Mutating a minibinder against a Zymomonas DUF192 protein

The starting design is a 76-residue minibinder that lays a beta sheet and a long loop against its target, a DUF192 domain-containing protein from Zymomonas. Every structure and every effect on binding described here is computed, not measured.

Target sequence: MRKILILAAAFILSANSADNTTTVDNNAAPAPIDGWTSCNMEIVTASFGTKIPMKDIPIAQTTYQINQGVSNLNSGMPIMLFLWQNPRRYAFSMRMVQRPMTVAFINDKGEIAQIENMKPNSDKQYVSDKPVHAVLEVGKGFLSSHNITIGSKIVIKQCSAPTAFPDQFFKSKDW

Starting binder: MNALKYVHPIGDNQYYALAKDEDGKRFAIVVEVTEDDDLEVVHVYQENGNALLIAFASEALLEKALDLVDEYLDAQ

In silico complex, binder last:
């Protein structure tokens, strides 16, 4: 019998794999990833409520996508939102990741609760202090350059799927 | 039994599962057979034309979709 994968199991996941890119360009546009959902989002800073719109942010939400992480971002702004159905103390590793990255752990209110500046090629596991549903991974310097601190809020806007909308099923009256 | 009506192969180890939530809202859910022969939800389509993030979909809805595809594949 085939296993049904609902990402509800309590595992510490290594969300990044090998990456040979050594530089970060926080001014480039995010690059879409073939086969991945992307969402527009807004970051609302804690200090003054400044709204920072972000377009076409790739969402890692399947087992494969989470395990690949930023390794699929070979150009454009290095940014990715990780989402899980169940809150866990998720871990990030920079093993074989050569560019400096920052992770922001996001609590169930949609607020940044923890920020870790991760060293390239480090074997250290960067673990959330508390269970989280979401993590934003960005290039080093992105958060500080926009005054994004703990308490800042992530608001997900419209999302687009990687495949054509299956209109034929919704036109049917058979269900 | 209802799996034959509510499951439609896409190719590349993917299947549409047609399911309603508890409010009667209709969803087309893409389920993939992984390399390990497991079933995983990979996309959720809403009737309004927008994608729904998997983390925002109800667990009951996702379980229903997975069960439909599992049932379909067992009947093949």
């Amino acid at each position: 019998m085939r296993k049904i994968l609902i990402l509800a199991a309590a595992f510490i996941l290594s969300a990044n794999s090998a990456d040979n890119t050594t530089t970060v360009d926080n001014n480039a546009a995010p690059a879409p990833i073939d086969g991945w959902t992307s969402c527009n989002m807004e970051i609302v800073t804690a200090s003054f409520g400044t709204k920072i719109p972000m377009k076409d942010i790739p969402i890692a939400q399947t087992t494969y996508q989470i395990n690949q992480g930023v390794s699929n971002l070979n150009s454009g702004m290095p940014i990715m939102l990780f989402l899980w159905q169940n809150p866990r103390r998720y871990a990030f590793s920079m093993r074989m990741v050569q560019r400096p990255m920052t992770v922001a752990f996001i609590n169930d209110k949609g607020e940044i609760a923890q920020i870790e500046n991760m060293k390239p090629n480090s074997d250290k596991q960067y673990v959330s202090d508390k269970p989280v549903h979401a993590v934003l991974e960005v290039g080093k310097g992105f958060l500080s350059s926009h005054n994004i601190t703990i308490g800042s809020k992530i608001v997900i806007k419209q999302c687009s799927a990687p495949t054509a909308f299956p209109d034929q099923f919704f036109k049917s009256k058979d269900w | 039994m209802n799996a034959l009506k509510y499951v439609h192969p896409i190719g590349d180890n993917q299947y549409y599962a047609l399911a309603k939530d508890e409010d009667g809202k209709r969803f087309a859910i893409v389920v993939e057979v992984t390399e390990d022969d497991d079933l995983e939800v990979v996309h959720v389509y809403q009737e309004n034309g927008n994608a729904l993030l998997i983390a925002f979909a109800s667990e009951a809805l996702l379980e229903k979709a997975l069960d439909l595809v599992d049932e379909y594949l067992d009947a093949q």

The binder's sheet cradles the target's C-terminal stretch. Binder residues Tyr6, His8, Tyr16, Leu18, Arg26 and Ala28 gather around the target's aromatic Phe169, Phe170 and Trp175, while binder Tyr45 lies against target Ala161, Phe165 and Pro166. Binder Glu40 hydrogen-bonds to target Thr63, and the loop after the fourth strand sets binder Leu53 into a hydrophobic patch. Each variant is built from and compared with the best design so far, called the template. Mutations always refer to the binder.

Problem: Arg26, on the binder's third strand, rests against target Phe170 and Trp175 and hydrogen-bonds to the backbone of Phe170 and Ser172. What does Arg26Met do?

Solution: Predicted affinity is far lower, and no reliable binding pose emerges. Methionine is long and flexible like arginine, but its side chain cannot donate hydrogen bonds, so the loss of those backbone links is a likely cause.

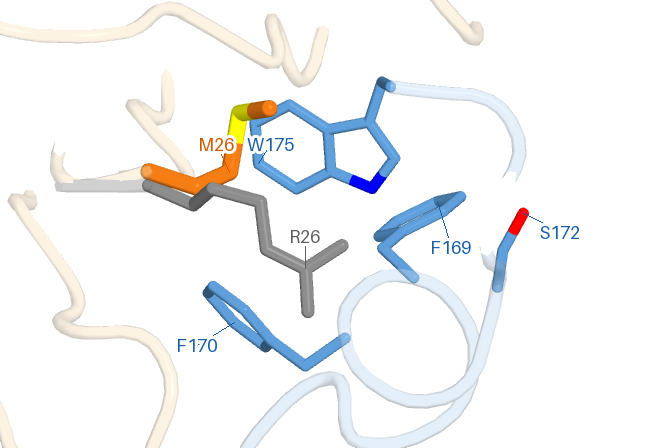
Arg26Met, with the old side chain in gray, the new one in orange, and target Phe169, Phe170, Ser172 and Trp175 in blue. Dashes in these pictures mark polar contacts in a single prediction; the text goes by what most predictions agree on, which may be fewer bonds.

Problem: On the second strand, binder Tyr16 leans on target Pro166 and Phe169. How does Tyr16Lys fare?

Solution: It underperforms badly in silico, leaving the binder without a convincing placement. An aromatic ring offers proline and phenylalanine a broad, flat face, which a slender, charged lysine probably cannot replace.

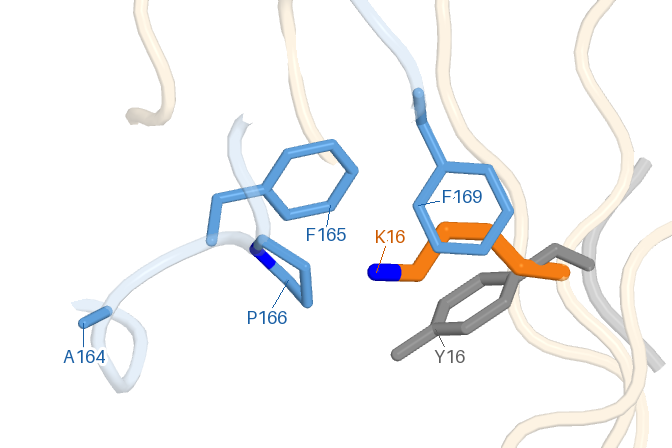
Tyr16Lys beside target Ala164, Phe165, Pro166 and Phe169.

Problem: Leu66, in the binder's helix, only grazes target Ile4 and Leu5. What happens with Leu66Phe?

Solution: The mutation is predicted to be tolerated, with no real change, and the template keeps leucine. The larger ring makes fuller contact with target Lys3, Ile4 and Leu5, but covering more of this N-terminal segment seems to add little.

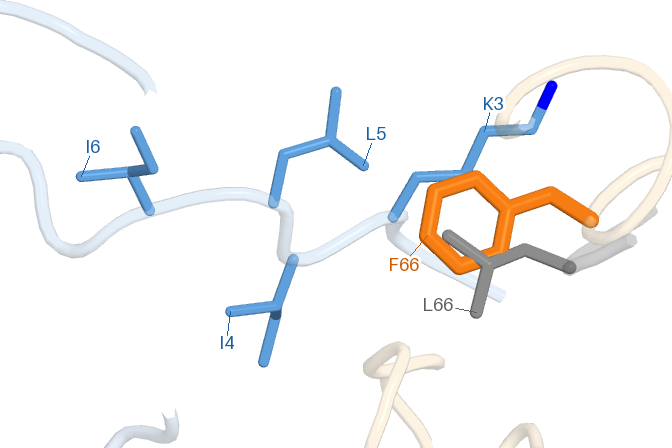
Leu66Phe near target Lys3, Ile4, Leu5 and Ile6.

Problem: Gly49 sits in the binder's long loop, just within reach of target Phe165. What follows from Gly49Met?

Solution: It is predicted to be severely damaging, and the complex cannot be modelled with confidence. Glycine takes up minimal room and allows unusual backbone angles. Methionine may crowd the target or distort the loop.

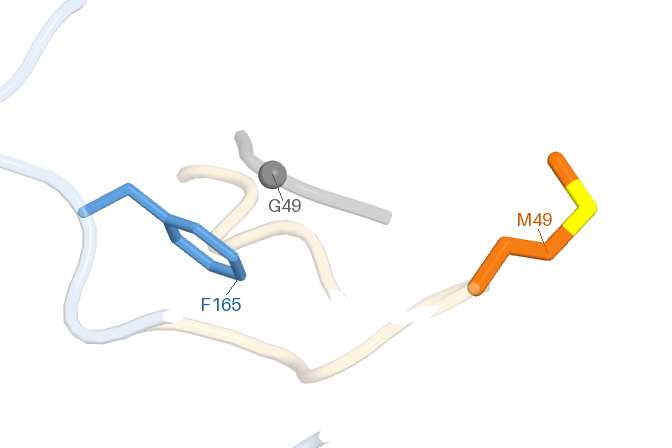
Gly49Met next to target Phe165.

Problem: Binder Ala19, on the second strand, brushes target Trp175. What is the effect of Ala19Val?

Solution: Predicted affinity is about the same, so the template stands. Valine, which generally suits strands, remains at the fringe of Trp175. Elsewhere, binder Asp37 gains a salt bridge to target Arg2 and binder Tyr45 reaches target Phe170, without evident benefit.

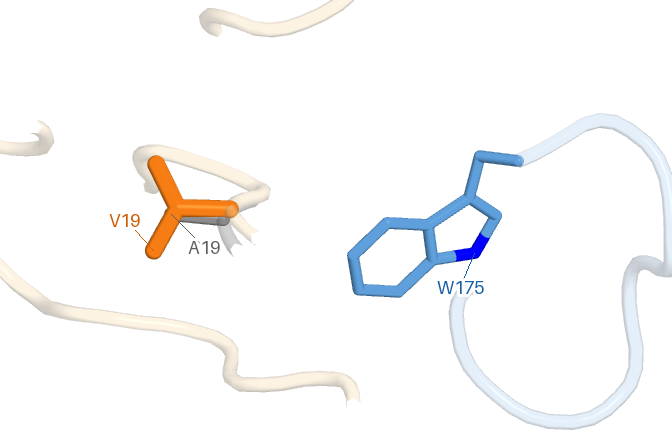
Ala19Val next to target Trp175.

Problem: In the binder's helix, Leu62 makes only slight contact with target Gln85. How does Leu62Ala compare?

Solution: The variant underperforms by a wide margin in silico and has no dependable pose. So faint a contact does not explain the loss. Leucine may instead help hold the binder's own fold together.

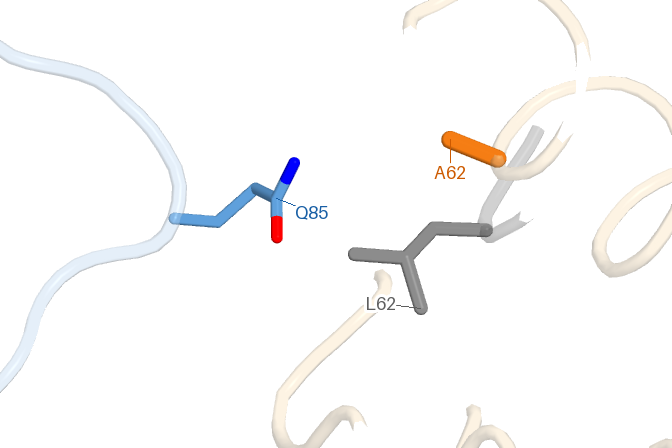
Leu62Ala near target Gln85.

Problem: Binder Ala19 and Val41 skim target Trp175 and Thr62, respectively. Binder Arg26 grips the target's C-terminal stretch, while Leu73 in the binder's helix has no consistent partner. What comes of Ala19Thr + Arg26Val + Val41Tyr + Leu73Gln?

Solution: Together they are predicted to be highly damaging, with no trustworthy complex. Losing the arginine's hydrogen bonds is a plausible contributor, given Arg26Met, but the four effects cannot be separated.

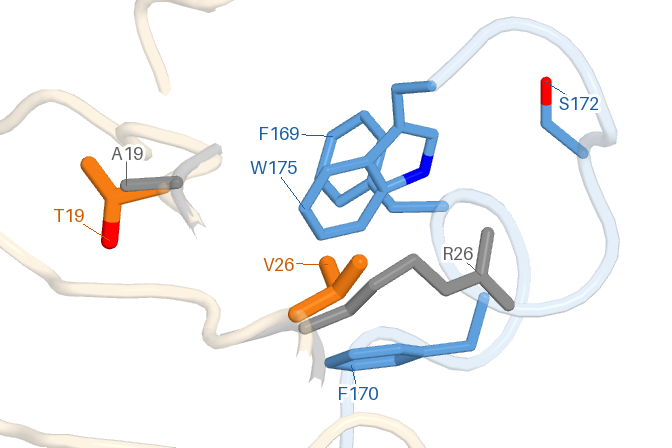
Arg26Val and Ala19Thr with target Phe169, Phe170, Ser172 and Trp175.

Problem: Binder Tyr16 still lies against target Pro166 and Phe169. What does the uncharged replacement Tyr16Gln do?

Solution: Predicted affinity is much lower, and the binder's position becomes uncertain. With neutral glutamine faring poorly as well as lysine, the missing ring is a better explanation than unwanted charge.

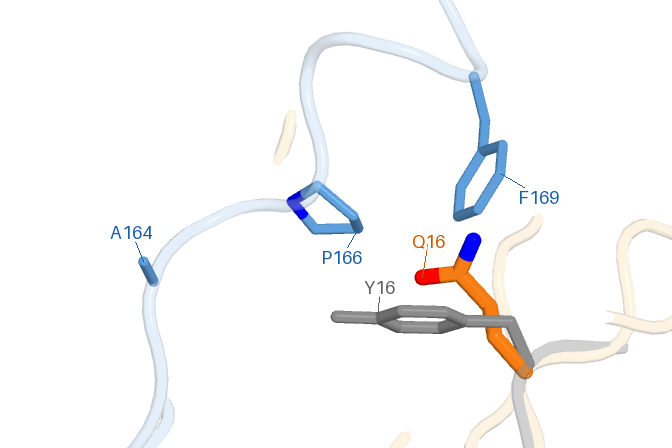
Tyr16Gln beside target Ala164, Pro166 and Phe169.

Problem: Binder Arg26 touches two target aromatics, Phe170 and Trp175, besides bonding to the nearby backbone. How does Arg26Phe perform?

Solution: It falls far short of the template in silico, and no credible pose is found. Phenylalanine could in principle nestle among those rings, but like methionine and valine it has no side-chain hydrogen-bond donor. Nonpolar contact alone appears insufficient here.

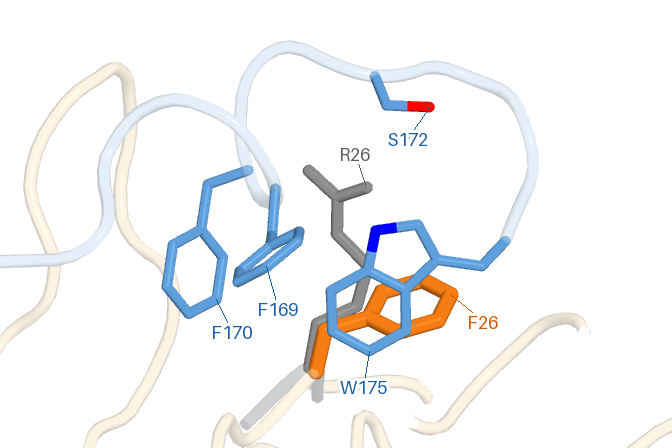
Arg26Phe with target Phe169, Phe170, Ser172 and Trp175.

Problem: Ile10, on the binder's first strand, makes no lasting contact with the target. What happens with Ile10Lys?

Solution: Predicted affinity is higher, and this variant becomes the template. Lysine does not engage the target either. Binder Tyr45 picks up target Phe170 and loses its hydrogen bond to the backbone of target Thr163, but these shifts do not clearly explain the gain. Perhaps a charged residue suits an exposed strand position better.

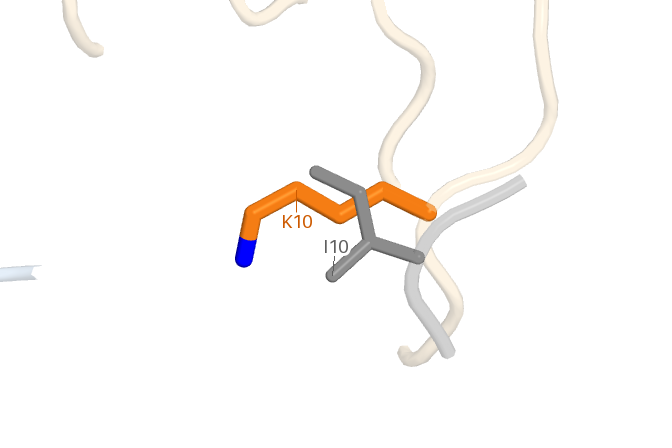
Ile10Lys, with no target residue close enough to be drawn.

Problem: Three binder residues make glancing contacts: Phe27 with target Phe170 and Trp175, Ala55 with target Leu83, Trp84 and Gln85, and Leu62 with that same Gln85. Binder Asp67 touches target Met1 and forms a salt bridge with target Lys3. What does Phe27Met + Ala55Asp + Leu62Met + Asp67Asn do?

Solution: The set is predicted to be very damaging and yields no well-defined complex. It places a charge near hydrophobic target residues, removes a salt bridge and alters two side chains that may support the fold. Any of these could contribute.

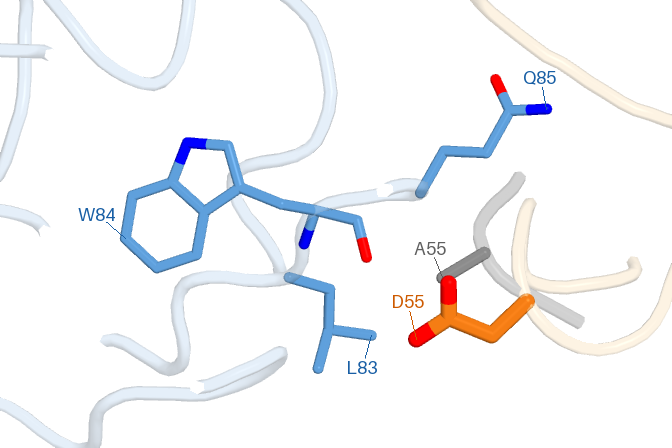
Ala55Asp near target Leu83, Trp84 and Gln85.

Problem: From the binder's long loop, Leu53 reaches a patch made of target Cys39, Ile59, Leu83, Ile156 and Cys159. How does Leu53Tyr fare?

Solution: It underperforms in silico. Tyrosine retains only Leu83 and Ile156 of that patch, and binder Phe56 loses its hold on target Ile156. New contacts with target Met1 and Arg2 arise elsewhere but do not compensate. The hydroxyl-tipped ring is probably too bulky for this spot.

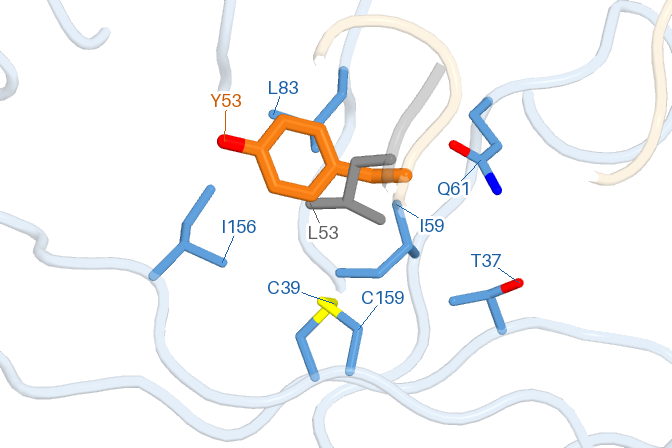
Leu53Tyr among target Cys39, Ile59, Leu83, Ile156 and Cys159.

Problem: Binder loop residues Tyr6 and Glu47 rest on target Trp175 and Phe170, respectively, while binder Leu62 and Asp74 lightly touch target Gln85 and Arg2. What results from Tyr6Ile + Glu47Ala + Leu62Gln + Asp74Asn?

Solution: Predicted affinity is far lower, and the binder adopts a different pose. Its Ile6 and Asn74 have no stable partners, its Ala47 meets target Phe169, and its Gln62 hydrogen-bonds to target Asn86. A looser hold on the target's aromatics may be responsible, though no single mutation can be blamed.

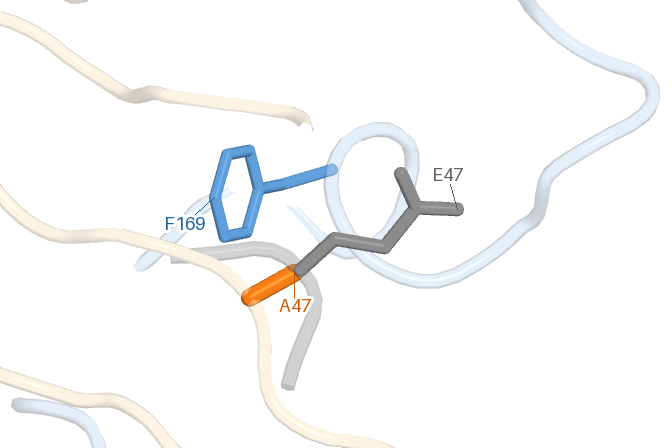
Glu47Ala next to target Phe169.

Problem: Binder Leu53 remains in the hydrophobic patch around target Leu83 and Cys159. What is the effect of Leu53Pro?

Solution: It is predicted to be advantageous and joins Lys10 in the template. Proline touches less of the patch, keeping just Leu83 and Cys159. Elsewhere, binder Asp37 meets target Arg2, and binder Asp38 and Leu39 hydrogen-bond to the backbone of target Lys3. Proline restricts its own backbone, so it may hold the loop in a shape that fits the target.

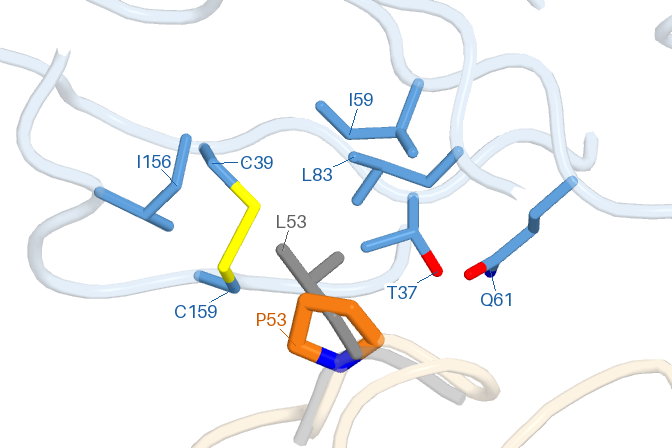
Leu53Pro among target Cys39, Ile59, Leu83, Ile156 and Cys159.

Problem: Binder Pro53 now sits against target Leu83 and Cys159. How does Pro53Thr compare?

Solution: This variant underperforms heavily in silico, with no reliable placement. Threonine is similar in size but adds a hydroxyl and lacks the constraining ring. That suggests proline's rigidity or nonpolar surface matters, beyond its being small.

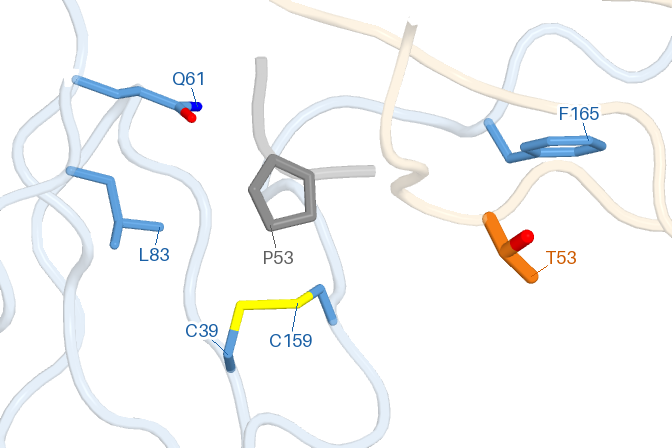
Pro53Thr with target Cys39, Gln61, Leu83, Cys159 and Phe165.

Problem: Glu47, early in the binder's long loop, lies alongside target Phe170. What does Glu47Met do?

Solution: The mutation is predicted to be strongly damaging. Methionine reaches target Phe165, Phe170 and Trp175, and binder Lys20 also settles against Trp175. However, the pose shifts, and binder Arg26 loses its hydrogen bonds to the backbone of target Phe170 and Ser172. Glutamate may help position that arginine, a role that extra hydrophobic contact would not replace.

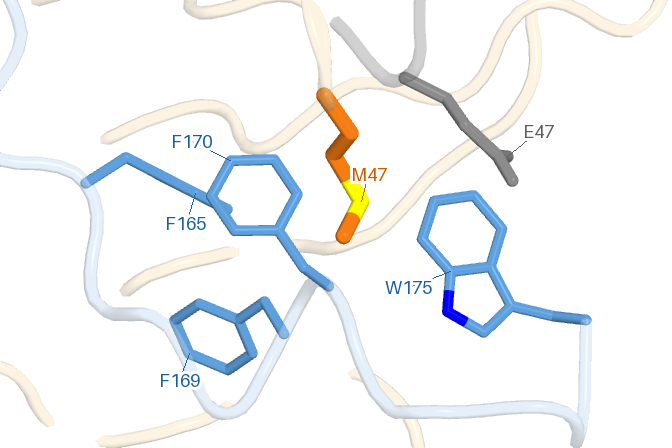
Glu47Met among target Phe165, Phe169, Phe170 and Trp175.

Problem: In the template, binder Lys20 and Asp70 merely brush target Trp175 and Arg2, respectively. Binder Tyr45 contacts target Ala161, Phe165 and Pro166 and hydrogen-bonds to Thr163. Binder Ala51 lies along target Cys159, Ser160 and Ala161, sharing a backbone hydrogen bond with Cys159. What happens with Lys20Arg + Tyr45Trp + Ala51Val + Asp70Glu?

Solution: The variant outperforms the template in silico, and all four mutations are carried forward. Arg20 hydrogen-bonds to the backbone of target Trp175, and Trp45 spreads across target Ala161, Thr163, Ala164, Phe165 and Pro166. Val51 keeps alanine's neighbors without the backbone bond, while Glu70 only grazes target Met1 and Arg2. Binder Asp37 and Asp38 give up some contacts with the target's N-terminus. The broader ring and the arginine's bond are plausible sources of the gain, but this variant cannot apportion it.

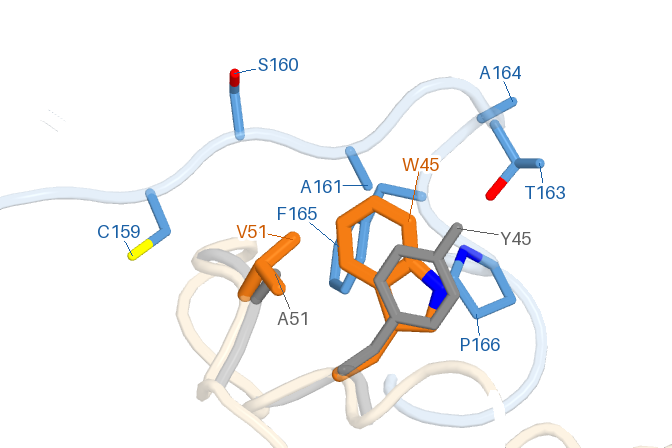
Tyr45Trp and Ala51Val along target Cys159, Ser160, Ala161 and Thr163 through Pro166.

Problem: Binder Trp45, on the fourth strand, covers target Ala161 and Thr163 through Pro166. What does the reversal Trp45Tyr do on its own?

Solution: Predicted affinity is lower, so tryptophan stays. Tyrosine restores the hydrogen bond to target Thr163 but covers less of that loop. Binder Pro53 also gains contact with target Leu83, while binder Lys5 no longer lies snugly against target Asp174. This isolates a contribution from tryptophan, whose wider surface seems to be worth more here than tyrosine's hydroxyl.

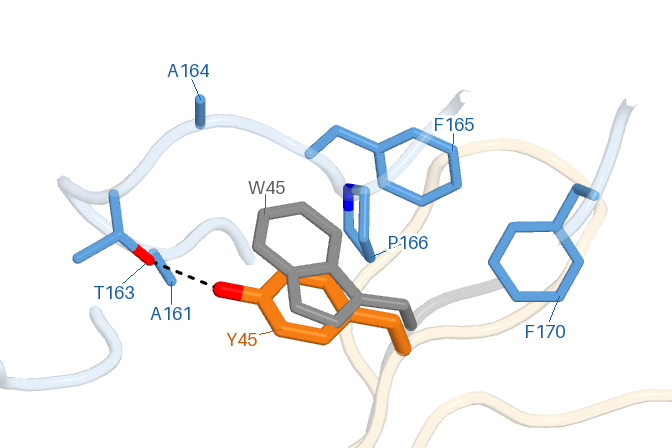
Trp45Tyr with target Ala161, Thr163 through Pro166, and Phe170.

The best design overall carries Ile10Lys + Lys20Arg + Tyr45Trp + Ala51Val + Leu53Pro + Asp70Glu. It far outperforms the starting design in silico, and its interface is modelled with confidence.

Final binder: MNALKYVHPKGDNQYYALARDEDGKRFAIVVEVTEDDDLEVVHVWQENGNVLPIAFASEALLEKALDLVEEYLDAQ

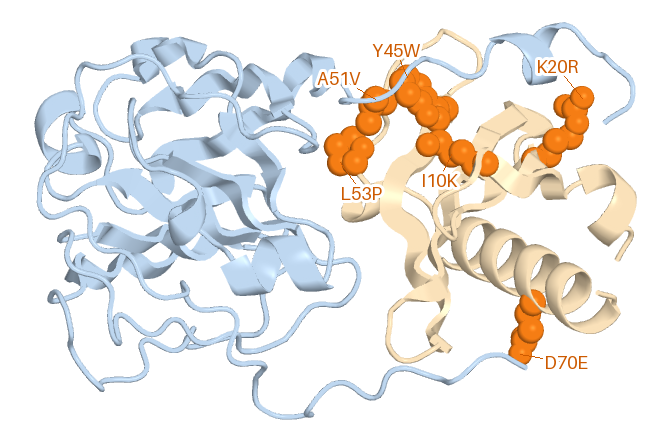
The final complex, with the target in pale blue, the binder in pale orange and the side chains that differ from the start as orange spheres.

For this target, the predictions favor a binder that surrounds the aromatic C-terminal stretch and also bonds to its backbone. On the binder, that means arginine at 26 to donate hydrogen bonds, an aromatic ring at 16 against target Pro166 and Phe169, and tryptophan at 45 to cover the preceding target loop. Glutamate is favored at 47, possibly as a support for the arginine.

In the binder's long loop, the predictions prefer glycine at 49 and a compact, rigid proline at 53. Leucine at 62 and lysine at 10 are favored despite little or no target contact, whereas binder Arg20, Val51 and Glu70 have no individual test behind them. The changes to avoid are nonpolar residues at 26, flexible polar ones at 16, methionine at 47 or 49, tyrosine or threonine at 53, and alanine at 62. Added hydrophobic contact does not by itself raise predicted affinity, least of all when it comes at the cost of the hydrogen bonds from binder Arg26.